# Reading the Nob1 surface: a nanobody against a basic helix and its neighbouring strand

The target is the endoribonuclease Nob1 from Thermoprotei, a member of a family that helps mature small-subunit ribosomal RNA. The site poses a mixed chemical problem. One target helix presents arginines (R42, R46) beside leucines (L33, L45, L49), with R37 and K43 adding to the positive charge. Next to it lie a glycine, G52, and a strand, I56 to V57, leading into K58. A binder must therefore satisfy charge and cover greasy surface within a small area.

Every structure and every outcome described here is a model's prediction, and nothing has been measured at the bench.

The target sequence: MCESKVPVLDTAALITKIILQIPTKQYTVAEVLDEVRDEESRKALRIALETGKLSIVKPSEESLKKVREVARKIGELANLSKTDLAVAALALDFKNRGLEPVIYTDDYSLQNLAKSLGITFHPIRTRGIARKRKYMVYCPACGYVASSENEKICPRCGHRLSRKPIS

The starting nanobody: EVQLVESGGGLVQPGGSLRLSCAASGSVSNIIYQAWYRQAPGKGRELVAGIFSGGDILYADSVKGRFTISRDNAKNTLYLQMNSLRPEDTAVYYCAFYFVVYGPGGKYSYWGQGTLVTVSS

Folding the sequences together gives this model.
Amino acid sequence: MCESKVPVLDTAALITKIILQIPTKQYTVAEVLDEVRDEESRKALRIALETGKLSIVKPSEESLKKVREVARKIGELANLSKTDLAVAALALDFKNRGLEPVIYTDDYSLQNLAKSLGITFHPIRTRGIARKRKYMVYCPACGYVASSENEKICPRCGHRLSRKPIS
Amino acid sequence: EVQLVESGGGLVQPGGSLRLSCAASGSVSNIIYQAWYRQAPGKGRELVAGIFSGGDILYADSVKGRFTISRDNAKNTLYLQMNSLRPEDTAVYYCAFYFVVYGPGGKYSYWGQGTLVTVSS
């Protein structure tokens, strides 16, 4: 079966190794390479390149200009990095060729840009506690940070623990 | 079009050293990653060392501290200095350059033909 959907990954998608979970060929831009610095992410990047699962593609100048223009009109240009703009431009190139690009990103500004360009996006959804726990539990008296929501009393000083938003 | 040619392989005793070279010819631009691989008889090809365009380097654990990857961008040449060689380093060594492409389906990598390194007493 020939699929026309074309995943286009931002830096966070590579760092989270979502590329290993997607069975189809994936694409990104050279600017992402400057942002992938940790050893584990570089290893994942190497494997994706070696297996042919990932290709680095240069977006056209025409799409870069269009993407910057649209980002400016919707008020997102200052919130988007050169890398994010290049990712969007690559996706626009694929759309203009009759493919169905899907931008993988959690970045709100990039998602808004994709919507304005008529390009589908997919959240990355970082594995872990982000959905399950948006507060920290801590001791306001001594600064102890609890590892569990079930802790009620600070084990260091005996003060009642409090909650505050992490964001 | 790019052609890669490895050189510097040969027969060496354990503890010896060799320096491999990989010279690229043709229209060489927009390199993103360059690497040395090796394939021993009856085994799959494995990474030895790689270097990204930004300068970040990866080594296989089995060669860390003994091998050094380097490059000369002006000559489009990749090097592998191999010190303290062991019989298990015996393999055909290949270089590969990976490039930015300009659309889906573009050729993104080129490989050399390999150079044989034999380490035996």

Residue numbers run sequentially along each chain, so they don't follow a standard antibody scheme. In the starting model, CDR3 lies along the target's strand, with V101 pairing backbone to backbone with I56 and K58. CDR2 covers the arginine-rich helix, and CDR1 adds I32 against L33, L49 and I56.

## CDR3 and CDR1 along the strand

Round 1 makes two substitutions in the nanobody's CDR3, V101D and P104V. V101 packs on target V57 as well as making its backbone pairing, while P104 packs on Y27 and F94. The pair comes out clearly behind the starting design in the prediction, so the start remains the incumbent. The model offers no dependable pose, so the new contacts can't be read. A charged aspartate replacing a greasy valine beside V57 is a plausible cause, but the two changes are not separated.

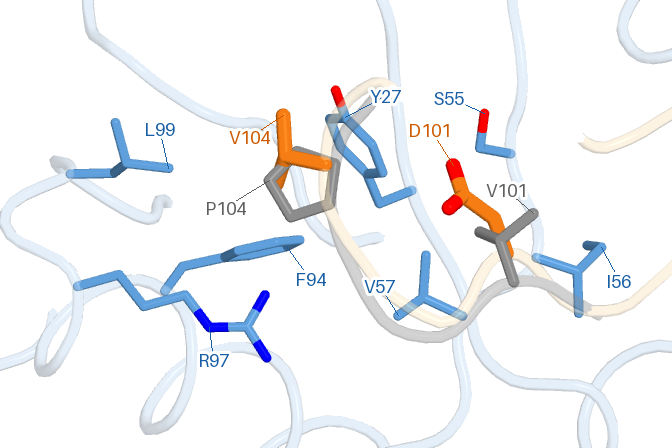
Close-up of V101D and P104V, with the old side chains in gray, the new ones in orange and target residues Y27, S55, I56, V57, F94, R97 and L99 in blue. The close-ups each come from a single predicted structure, whose polar contacts are dashed; the text counts only contacts that most of the models share.

Round 2 turns to CDR1 with I32L. The isoleucine packs on target L33, L49 and I56, a wholly hydrophobic patch. Computed binding goes down by a large margin, and the incumbent stands. Again the pose is too uncertain to show where the leucine goes. Both side chains are hydrophobic and alike in size, so the likeliest difference is shape: isoleucine branches closer to the backbone.

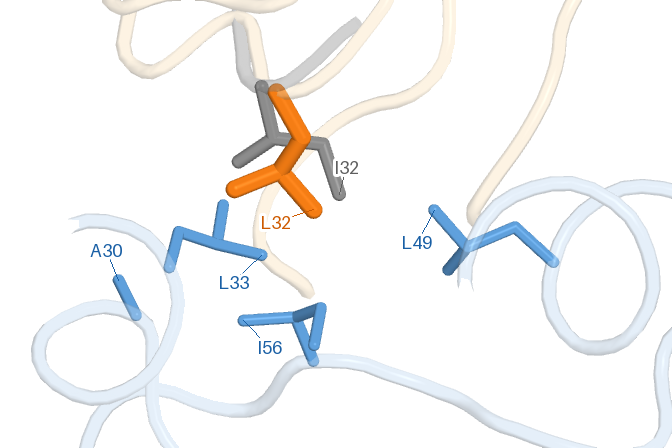
Close-up of I32L, with target residues A30, L33, L49 and I56 drawn.

Round 3 tests V100I in CDR3. V100 packs on the target's I56, V57 and K58. By the model, the variant is about as likely to bind as the incumbent, which is kept. I100 touches the same three residues, and Y33 in CDR1 picks up packing on L49. One extra carbon on an already hydrophobic side chain seems to add little here.

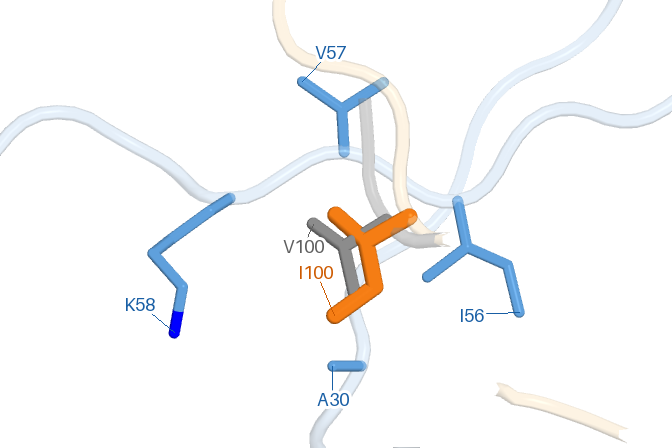
Close-up of V100I, with target residues A30, I56, V57 and K58 drawn.

## Residues 52, 98 and 108 around the helix

Round 4 combines F52M in CDR2 with Y108K in CDR3. F52 packs on target R42 and L45; Y108 packs on G52 and uses its side chain to hydrogen-bond to that glycine's backbone. The modelled interface deteriorates badly, and the incumbent is unchanged. No reliable pose emerges for either new residue. Both substitutions remove an aromatic ring, and the lysine adds positive charge near a basic surface, but the result can't be assigned to one of them.

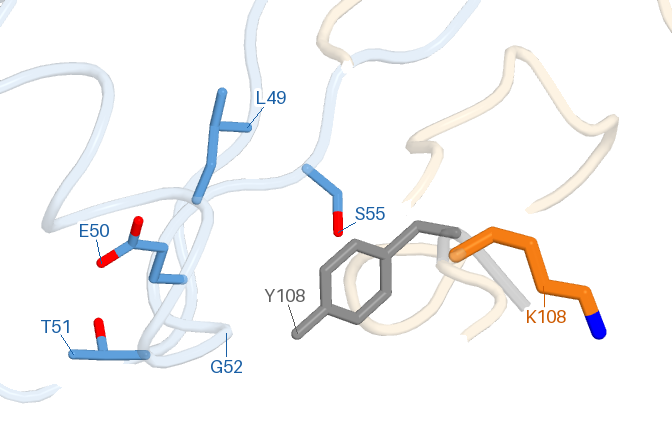
Close-up of Y108K, the variant laid onto the earlier design's pose, with target residues L49, E50, T51, G52 and S55 drawn.

Round 5 is Y98L, also in CDR3. The tyrosine packs on target L49 and E50, bridging a greasy residue and an acidic one. The predicted effect is strongly negative, leaving the incumbent in place. The leucine's contacts can't be trusted in this model. Leucine could still suit L49, but it lacks the tyrosine's ring and its polar hydroxyl, and that loss probably matters.

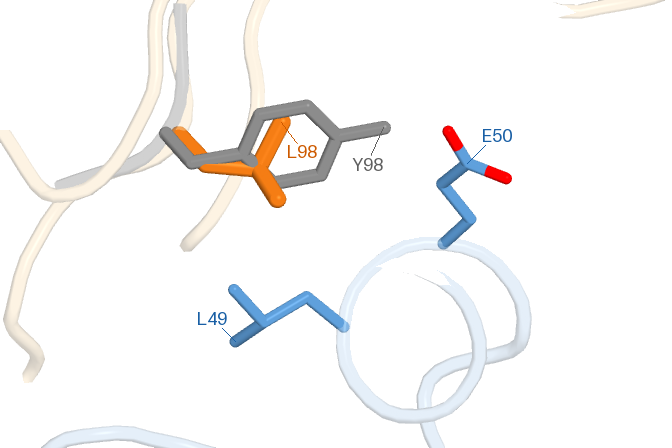
Close-up of Y98L, the variant laid onto the earlier design's pose, with target residues L49 and E50 drawn.

Round 6 asks a narrower question at the same position with Y98F, which keeps the ring and drops only the hydroxyl. The residue being replaced is still the tyrosine packed on L49 and E50. The variant is less likely to bind, by the model, and the incumbent holds. The drop is plain, though not as large as with leucine. The pose is again unsettled, but the comparison suggests that the hydroxyl contributes, even though the modelled contacts show no hydrogen bond for it.

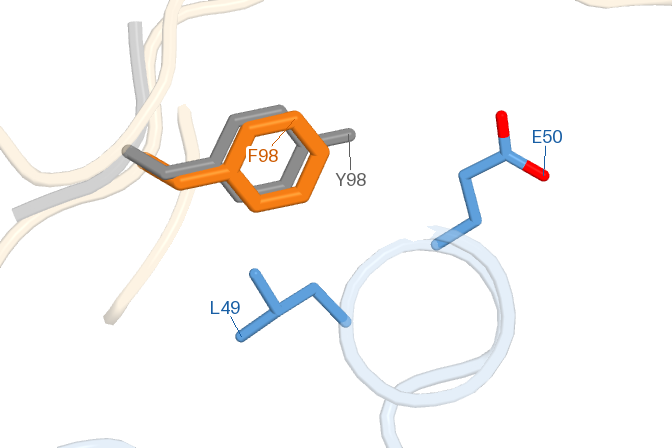
Close-up of Y98F, with target residues L49 and E50 drawn.

## The charged side of CDR2 and its CDR3 neighbours

Round 7 pairs L58D in CDR2 with Y108W in CDR3. L58 packs on three basic target residues, R42, K43 and R46, while Y108 makes its contacts with G52. Computed binding goes up by a large margin, and the double variant becomes the incumbent. D58 now forms a salt bridge with R42, and W108 packs on L49 and G52. Some contacts disappear: I32 no longer packs on L49, Y98 no longer packs on E50, and D56 keeps its salt bridge to R37 but loses the one to R42. An acid facing a basic cluster is a sensible match, though the pair shares the credit.

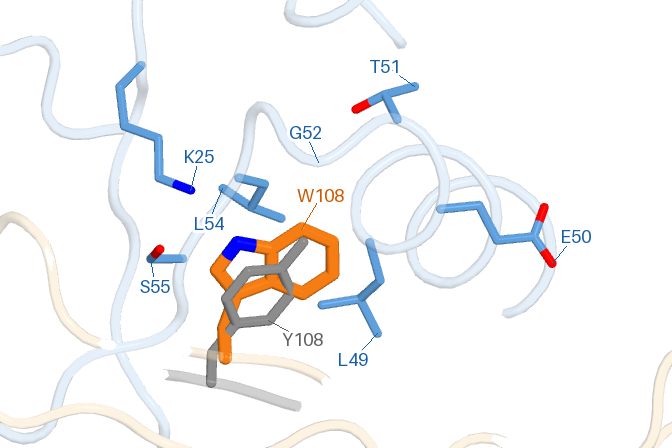
Close-up of Y108W, with target residues K25, L49, E50, T51, G52, L54 and S55 drawn.

Round 8 applies D56S in CDR2 and Y98E in CDR3 to this new incumbent. D56 holds its salt bridge with target R37 and packs on R42; Y98 packs on L49. The double variant falls far behind in the prediction, and the incumbent is retained. Neither new residue has a trustworthy position. Serine cannot replace the aspartate's charge, and glutamate puts a charge where a ring had covered L49; either could contribute.

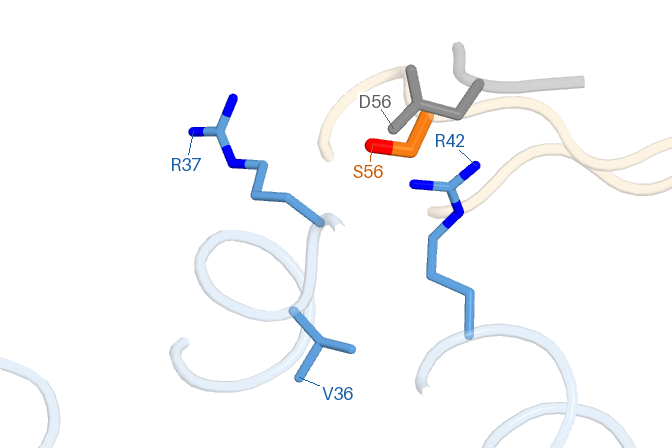
Close-up of D56S, with target residues V36, R37 and R42 drawn.

Round 9 returns to position 52 with F52V. The phenylalanine packs on target R42 and L45. By the model, the valine variant is much less likely to bind, so the incumbent carries on. The pose is not dependable, but the simplest inference is lost coverage: valine is smaller and has no aromatic ring to lay against the arginine and leucine.

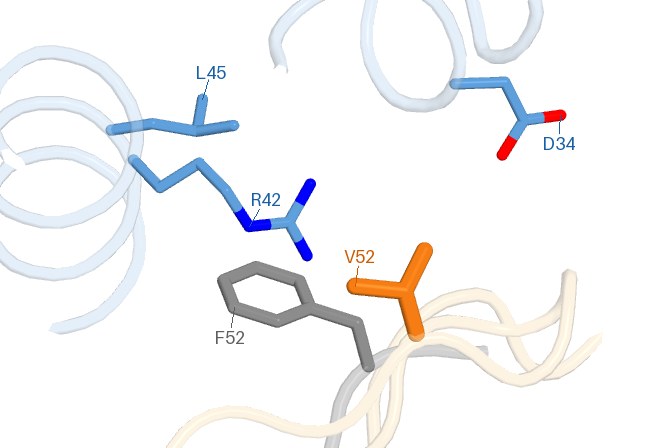
Close-up of F52V, with target residues D34, R42 and L45 drawn.

## The outer turn of CDR3

Round 10 is G105D. This glycine sits in CDR3 just after P104 and only grazes target Y27. The modelled interface improves by a clear step, and G105D joins the incumbent. Yet D105 itself settles into no lasting contact with the target. Elsewhere, V101 regains packing on V57, and the backbone of P104 gains a hydrogen bond to Y27. These shifts accompany the gain, but the contacts don't show how the aspartate would cause it.

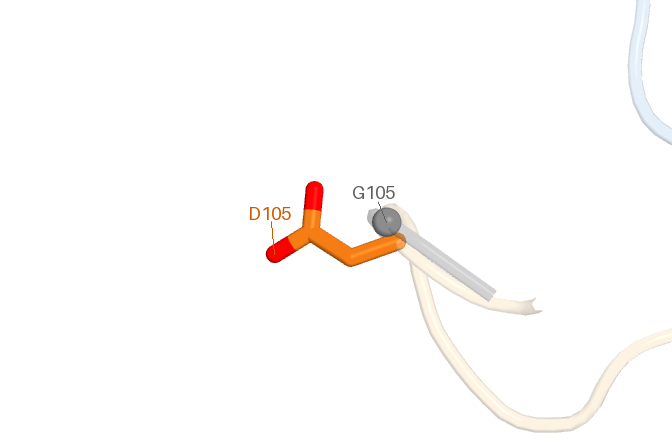
Close-up of G105D, where no target residue lies close enough to be drawn.

Round 11 puts the older residues back at two positions, D58L and W108Y, while keeping D105. In the incumbent, D58 makes a salt bridge with target R42; W108 packs on G52, and its side chain hydrogen-bonds to the backbone of L49. The predicted effect is clearly negative, and the incumbent survives. L58 packs on R42, K43 and R46, and Y108 packs on G52. I32 regains L49 and D56 regains its salt bridge with R42, so the recovered contacts do not compensate. The likely cost is losing the acid at 58, the tryptophan at 108, or both.

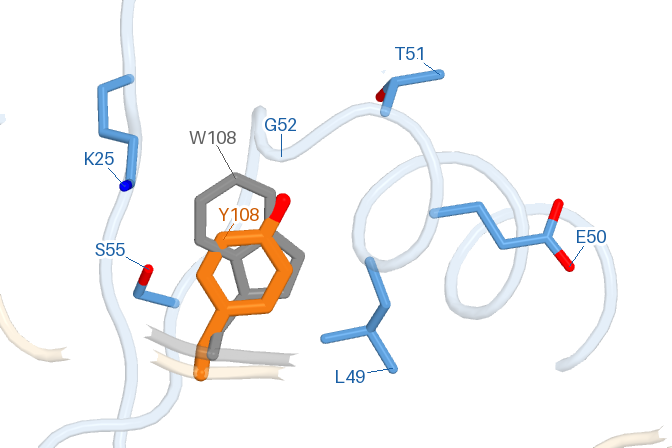
Close-up of W108Y, with target residues K25, L49, E50, T51, G52 and S55 drawn.

Round 12 brings Y102Q and P104F together in CDR3. Y102 packs on target K58; P104 packs on Y27 and F94 and hydrogen-bonds to Y27 through its backbone. The prediction shows no real difference, so the incumbent stays. F104 spreads over V6, Y27, F94, R97 and L99, but Q102 scarcely meets K58, V101 stops packing on V57, and P104's backbone bond is gone. The broader aromatic contact may be offset by those losses.

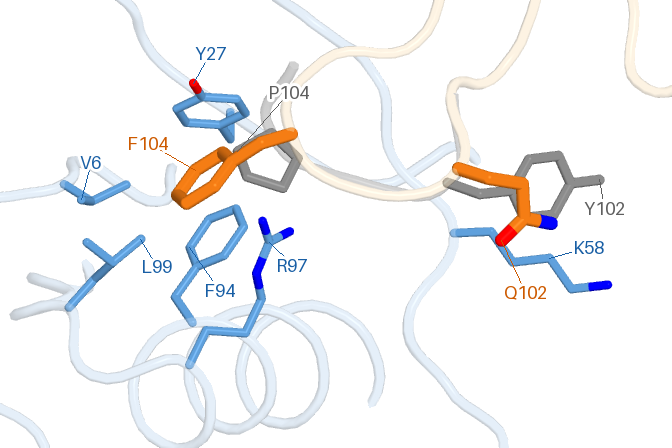
Close-up of P104F and Y102Q, with target residues V6, Y27, K58, F94, R97 and L99 drawn.

Round 13 tries F99L. This CDR3 phenylalanine lies at the margin, with only slight contact to target I56. Computed binding is essentially level, and the incumbent is kept. L99 has the same faint contact with I56, which fits a position that contributes little directly to the interface.

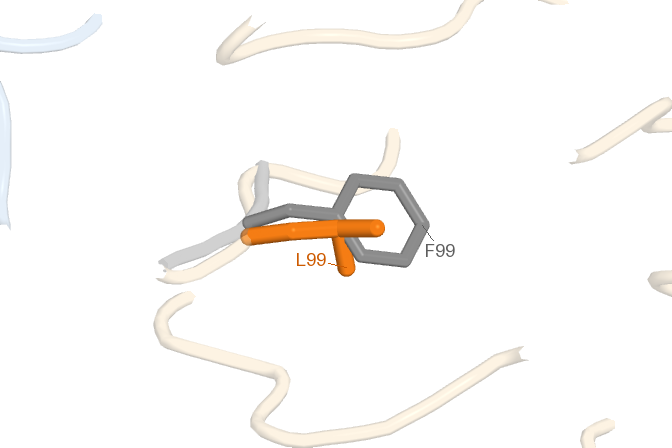
Close-up of F99L, where no target residue lies close enough to be drawn.

## CDR2 over the leucines and arginines

Round 14 substitutes F52W in CDR2. As before, F52 packs on target R42 and L45. The variant comes out clearly ahead in the prediction and becomes the incumbent. W52 keeps both contacts and adds L33, R46 and L49. A larger aromatic surface able to cover leucines and arginines together is the probable reason.

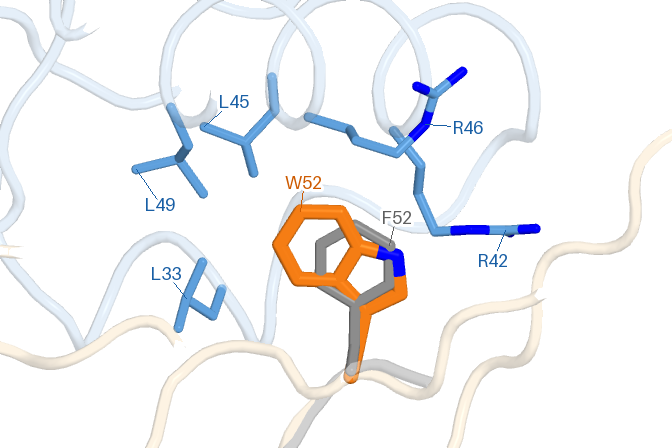
Close-up of F52W, with target residues L33, R42, L45, R46 and L49 drawn.

Round 15 moves one residue along with S53Q. The serine barely reaches target L33. The model sees no meaningful change, and the incumbent is not replaced. Q53 does pack on L33, but a polar side chain against a leucine may gain little, especially with W52 already there.

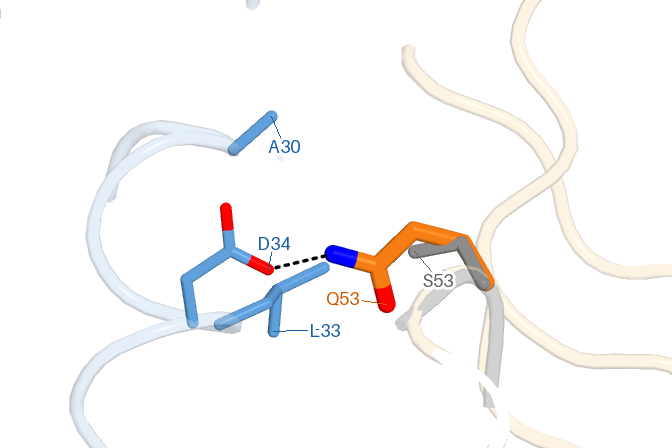
Close-up of S53Q, with target residues A30, L33 and D34 drawn.

The best design overall is therefore the one carrying L58D, Y108W, G105D and F52W, predicted to bind far better than the start: EVQLVESGGGLVQPGGSLRLSCAASGSVSNIIYQAWYRQAPGKGRELVAGIWSGGDIDYADSVKGRFTISRDNAKNTLYLQMNSLRPEDTAVYYCAFYFVVYGPDGKWSYWGQGTLVTVSS

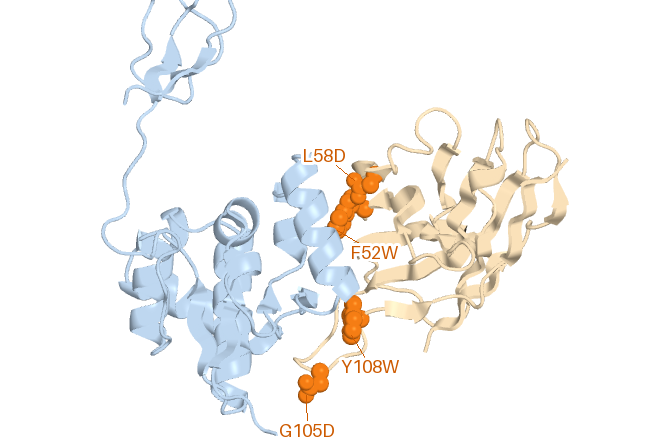
The whole final complex, with the target in pale blue, the binder in pale orange and the side chains that differ from the start as orange spheres.

## What this target wants from a binder

The predictions favor a broad aromatic at binder position 52, over target L33, R42, L45, R46 and L49. Tryptophan is preferred to phenylalanine, and valine fares badly. Beside it, they favor acids facing the arginines: D58 toward R42 and D56 toward R37. The case for D58 comes only from rounds that also changed position 108, where tryptophan accompanies the better designs; the case for D56 rests on a paired loss.

Along the strand and helix end, the predictions favor isoleucine at 32 and tyrosine at 98, where even close relatives do worse. Position 100 accepts valine or isoleucine against I56, V57 and K58. V101 is best left hydrophobic, although its aspartate was tested only alongside P104V. D105 helps for reasons the contacts leave open, while 53 and 99 tolerate the changes tried.

The main things to avoid are shrinking the aromatic at 52, trimming Y98, and placing lysine at 108 near this basic surface, with the caution that the lysine was only seen together with F52M.